Engineer: The target is DNA topoisomerase IV from an unclassified Flavobacteriaceae bacterium, possibly just one domain: MRLFFRFVLVFILFTACYTTERNCKPFQTGSYSFYTVVDGDTLSSRFVRNDSIEIDYFFATPDTANIRWVSDCECIVTKRNPLTFQEAKAVQMKILSTFEDGYIFEYNLVGDRSNVQRGRVKREME

The starting design is a 94-residue minibinder: SLRRLIRRMIRVLERIIRELRRSGRRNSAYNIALRLLGRFRELLGRDEISLEEFRRLYRVLMRFLGLFGRRYRYEASDLEREYRRVVREEERRR

How does it sit?

Analyst: These structures and binding effects are all computed, and however plausible, none is measured. Binder E19, L20, F68 and Y72 gather around target F59 on a loop. Binder I32, F64 and L67 lie against a strand at target L43, while binder R35, R39 and R70 form salt bridges. Helix 4 runs past target V91, L109 and N115.

Engineer: What does R63M do in helix 3?

Analyst: Binder R63 only grazes target T36 and V37. Predicted affinity is lower with methionine, and the mutant has no reliable placement. Such slight contacts don't explain the loss.

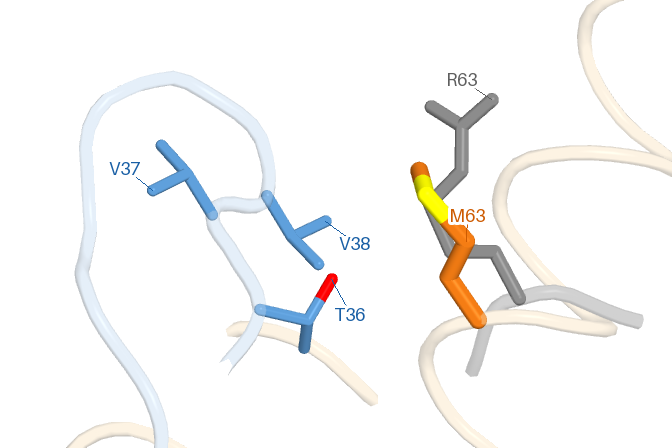
R63M beside target T36, V37 and V38, with the old side chain gray, the new one orange and target residues blue. In every panel, a dashed line is a polar contact in that particular model; the description keeps to bonds found in a majority of the models.

Engineer: And E19D+F68Y?

Analyst: Binder E19 rests on target F59, and binder F68 on target F58 and F59. The pair is predicted to destabilize the complex, leaving the pose uncertain. A hydroxyl may be hard to bury among those rings, though neither edit is isolated.

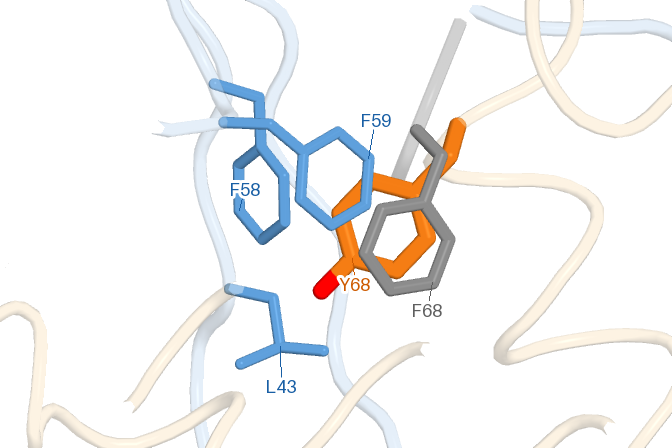
F68Y with target L43, F58 and F59.

Engineer: How about L20Q+R35N?

Analyst: Binder L20 touches target F59, and binder R35 forms salt bridges with target D39 and D41. The predicted effect is negative, with no dependable binding mode. Losing either a hydrophobic contact or a complementary charge could account for it.

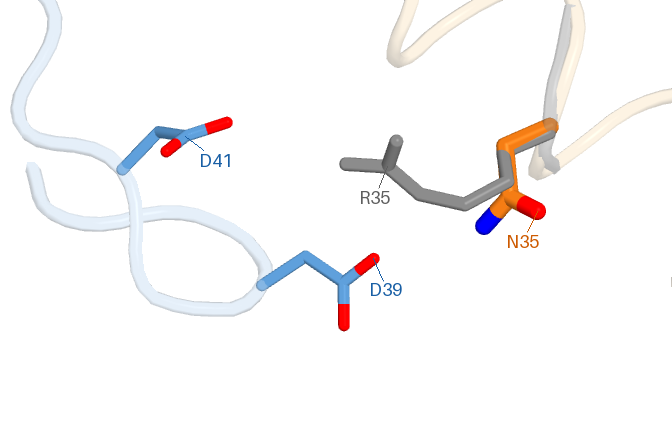
R35N, overlaid on the reference pose, with target D39 and D41.

Engineer: What happens with S28G+L67Y?

Analyst: Binder S28 brushes target L43. Binder L67 sits among target T36, L43, S44, S45 and F58, with a backbone hydrogen bond to S45. The combination is computed to be unfavorable, and its position is unresolved. Glycine may loosen helix 2, or tyrosine's hydroxyl may fit poorly.

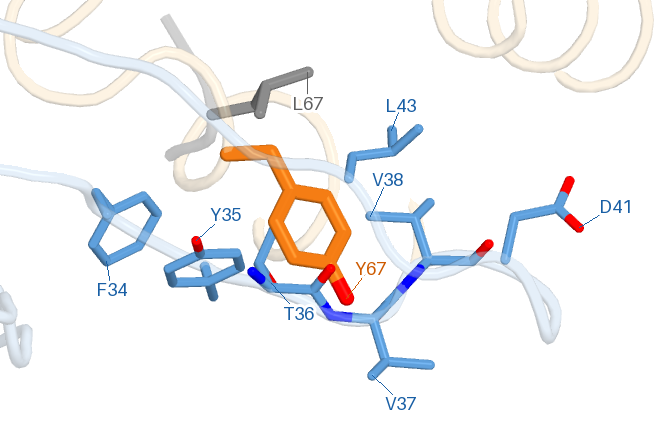
L67Y, overlaid on the reference pose, near target F34, T36, V38 and L43.

Engineer: And S23L+I32W?

Analyst: Binder S23 meets target A60, and binder I32 lies against target V38, D41 and L43. Predicted affinity decreases, and no trustworthy pose emerges. Both edits add bulk, so crowding at either site is plausible.

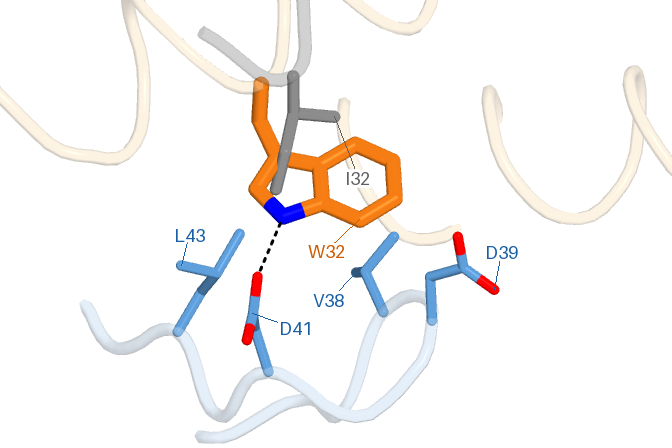
I32W with target V38, D39, D41 and L43.

Engineer: What about R63H?

Analyst: This again replaces the arginine skimming target T36 and V37. The predicted effect is negative, and the binder's placement is doubtful. The contacts offer no clear reason.

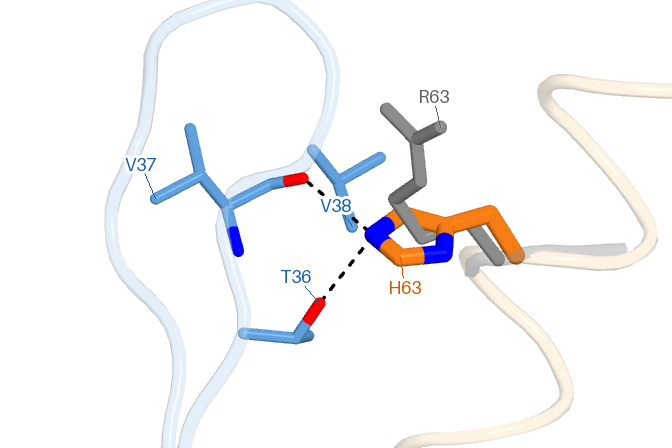
R63H with target T36, V37 and V38.

Engineer: What does R84Y do in helix 4?

Analyst: Binder R84 hydrogen-bonds to the backbone of target S114. Tyrosine is predicted to destabilize the complex, with no settled pose. A rigid ring may suit this polar edge poorly, but that is conjecture.

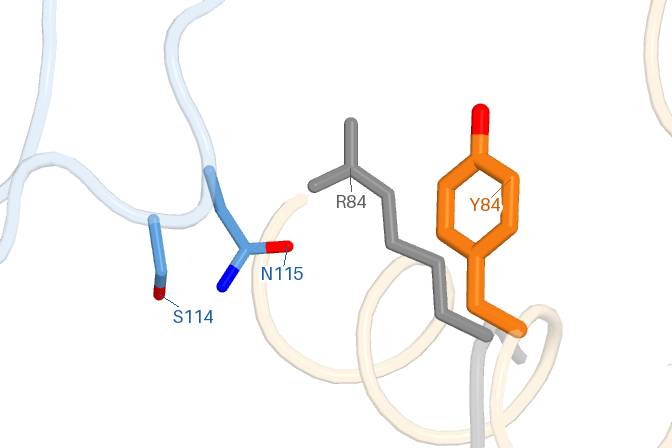
R84Y with target S114 and N115.

Engineer: And Y72P?

Analyst: Binder Y72 leans on target F59. Predicted affinity is about the same, so the reference stays. The pose shifts, bringing the proline against target V91 and L109. Binder R70 gains target F47 and F105 but loses its hydrogen bond to target D63, and binder R71 leaves target F59. The gains and losses seem to cancel.

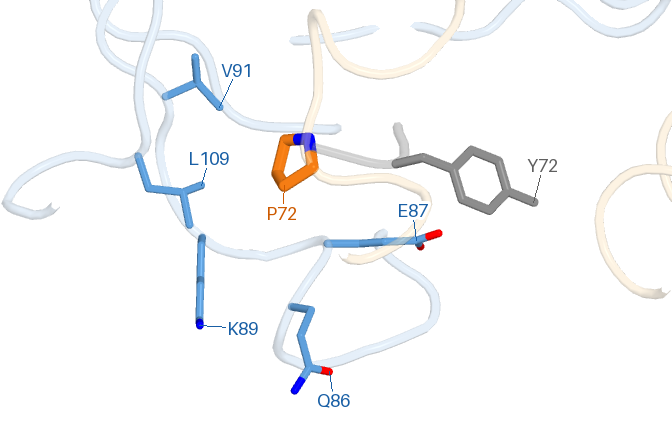
Y72P, with the old binder overlaid on the new pose, near target Q86, K89, V91 and L109.

Engineer: How does E19P+R63F fare?

Analyst: Binder E19 contacts target F59, and binder R63 just reaches target T36 and V37. These edits are computed to be unfavorable, and the arrangement becomes uncertain. Proline could disrupt helix 1, or phenylalanine could be too bulky.

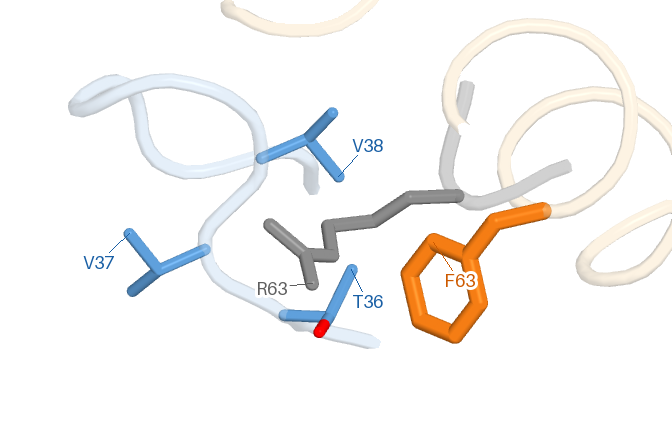
R63F with target T36, V37 and V38.

Engineer: What about R73I?

Analyst: Binder R73 lies on target V91 and Y107. Predicted affinity is higher, and this mutant becomes the reference. Isoleucine keeps both contacts and adds target N108. Elsewhere, binder R25 and R71 gain hydrogen bonds to the backbones of target Y57 and D56, respectively. A compact hydrophobic side chain probably suits this largely nonpolar patch better than a charged one.

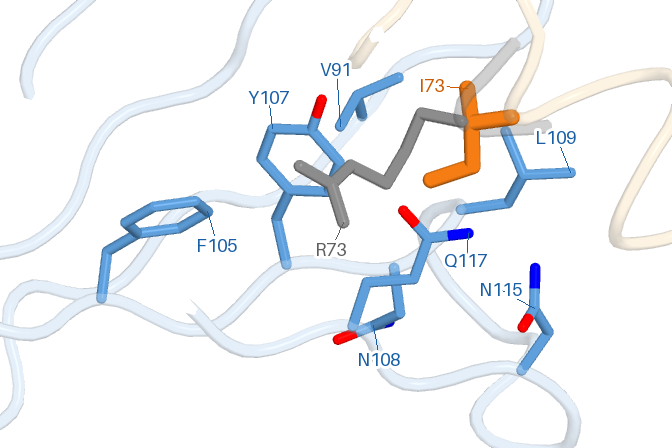
R73I with target V91, Y107, N108 and L109.

Engineer: And F64I+Y74T on that reference?

Analyst: Binder F64 covers target V38 and L43. Binder Y74 spans target Q86, E87, K89, V91 and L109, hydrogen-bonding to the E87 and K89 backbones. Predicted affinity decreases, so neither edit is kept. I64 has no persistent target contact, and T74 retains only target Q86. Both smaller side chains appear to lack the reach, though their shares of the loss are unknown.

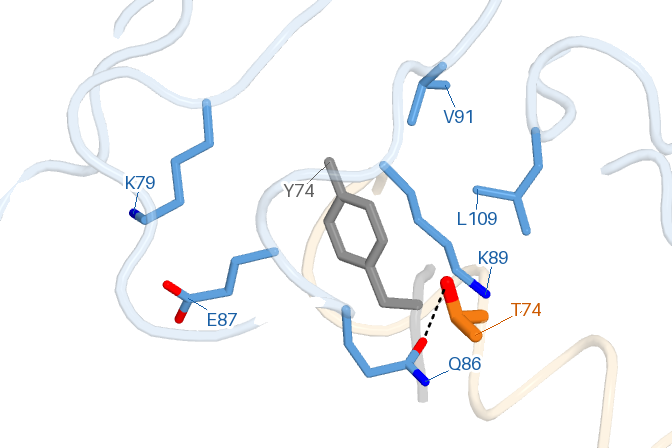
Y74T with target Q86, E87, K89, V91 and L109.

Engineer: What does E19I+A76T do?

Analyst: Binder E19 sits on target F59, while binder A76 lightly touches target N115 and Q117. The predicted effect is roughly neutral, and the reference stands. I19 still meets target F59, T76 hydrogen-bonds to target N115, and binder R70 gains a salt bridge to target D56. Binder L20 and S23 lose contacts along the target's F58 to A60 loop, perhaps offsetting those gains.

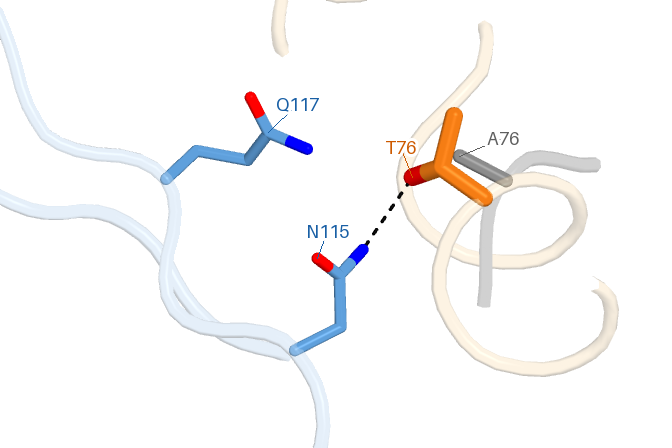
A76T with target N115 and Q117.

Engineer: How about I32L+L67F?

Analyst: Binder I32 contacts target V38, D41 and L43. Binder L67 now nestles among target F34, T36, L43, S44 and F58, with its backbone bonded to target S45. Predicted affinity increases greatly, making this the reference. L32 keeps target V38 and L43 but leaves D41. F67 keeps the leucine's neighbors and rests against target S45, without the hydrogen bond. Phenylalanine may fill this partly aromatic site better, without the hydroxyl that tyrosine brought. Both rings came with a second edit, however, so that remains an inference.

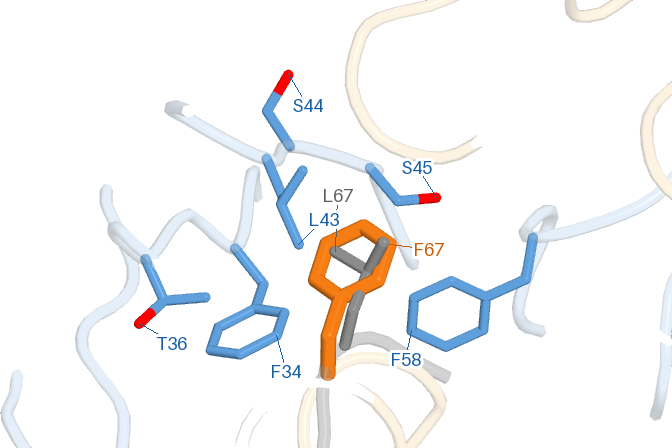
L67F with target F34, T36, L43, S44, S45 and F58.

Engineer: And L20Y+R63A?

Analyst: Binder L20 touches target F59, and binder R63 now lies against target V38. The pair is predicted to stabilize the complex and is carried forward into the reference. Y20 and A63 keep those same partners, while binder S23 and M62 lose hydrogen bonds, so the contacts don't explain the gain. Tyrosine may offer target F59 a broader face. Alanine may fit where methionine, histidine and phenylalanine did not, though those went into the starting design. Neither edit can take sole credit.

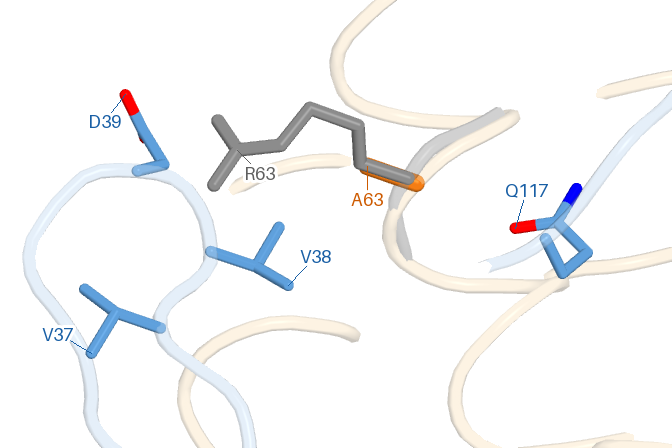
R63A with target V37, V38, D39 and Q117.

Engineer: What does E80Q do?

Analyst: Binder E80 hardly reaches target S114. Predicted affinity is essentially unchanged, and the edit is not kept. Glutamine only skims target S114 and N115, suggesting that the charge matters little at this margin.

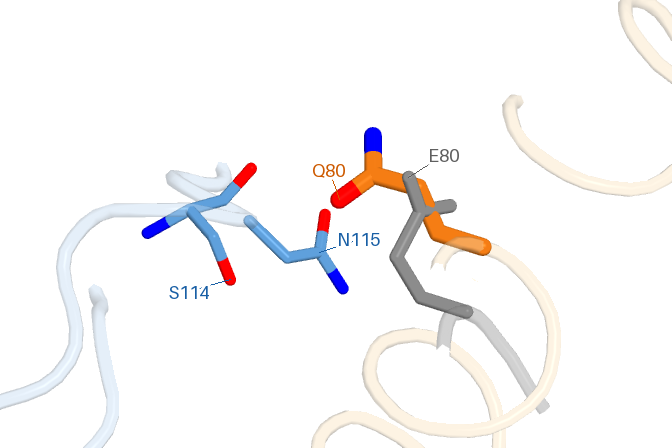
E80Q with target S114 and N115.

Engineer: And combined, as E19D+E80Q?

Analyst: Binder E19 rests on target F59, with binder E80 at the fringe of target S114. The pair is computed to be about neutral, leaving the reference in place. D19 keeps its contact, and Q80 stays peripheral. Binder S23 regains a hydrogen bond to the target A60 backbone, while binder Y72 loses target F59. Aspartate's apparent tolerance here points toward F68Y as the earlier problem, although the background differs.

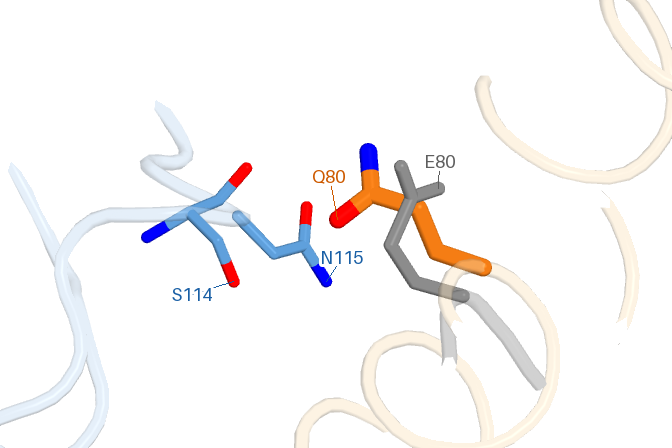
E80Q, in the double mutant, with target S114 and N115.

Engineer: What about E19D+R84Q?

Analyst: Binder E19 contacts target F59, and binder R84 by now only grazes target S114. Predicted affinity again changes little, so the reference holds. D19 stays on target F59, with the same exchange at binder S23 and Y72, while Q84 has no lasting contact. The arginine seems dispensable in this background, so the earlier loss with tyrosine may involve more than a missing hydrogen bond.

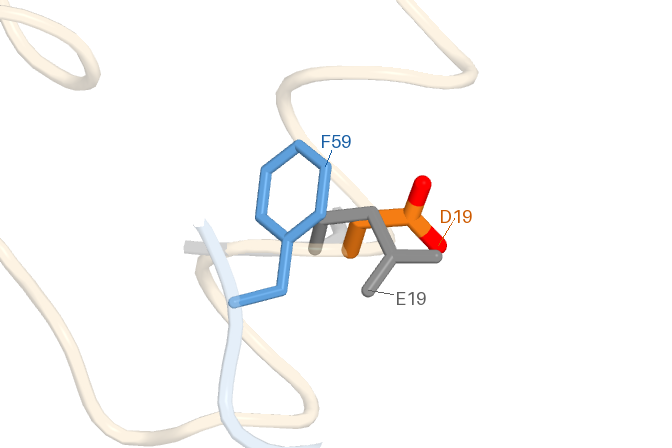
E19D with target F59.

Engineer: Which design comes out best overall?

Analyst: The one carrying L20Y+I32L+R63A+L67F+R73I. Its predicted affinity is far higher than the starting design's, and its interface is modelled with confidence. Its sequence is: SLRRLIRRMIRVLERIIREYRRSGRRNSAYNLALRLLGRFRELLGRDEISLEEFRRLYRVLMAFLGFFGRRYIYEASDLEREYRRVVREEERRR

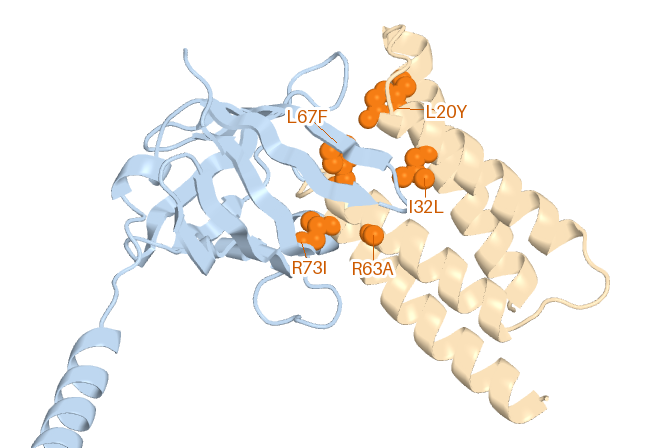
The whole final complex, with the target pale blue, the binder pale orange and side chains that differ from the start as orange spheres.

Engineer: So what does this target want from a binder?

Analyst: The predictions favor hydrophobic coverage of three patches. Binder F67 and L32, which together bring the largest gain, join F64 and a small A63 around target F34, V38 and L43. Aromatic binder Y20 and F68 cover target F59. Binder I73, the one gain traced to a single edit, lies on target V91 and L109, and beside it the long Y74 reaches the target's E87 and K89 backbones.

The favored design also meets target acids with arginines: binder R35 and R39 at target D39, R35 also at target D41, and binder R70 and R71 among target E54, D56 and D63. Binder positions 19 and 80 tolerate modest changes with little predicted benefit.

The predictions argue against methionine or histidine at binder position 63 and tyrosine at 84, at least in the starting design. More tentatively, since the evidence comes from paired edits, they disfavor tyrosine at 67 or 68, tryptophan at 32, proline at 19, losing the charge at 35, and shrinking the aromatics at 64 and 74.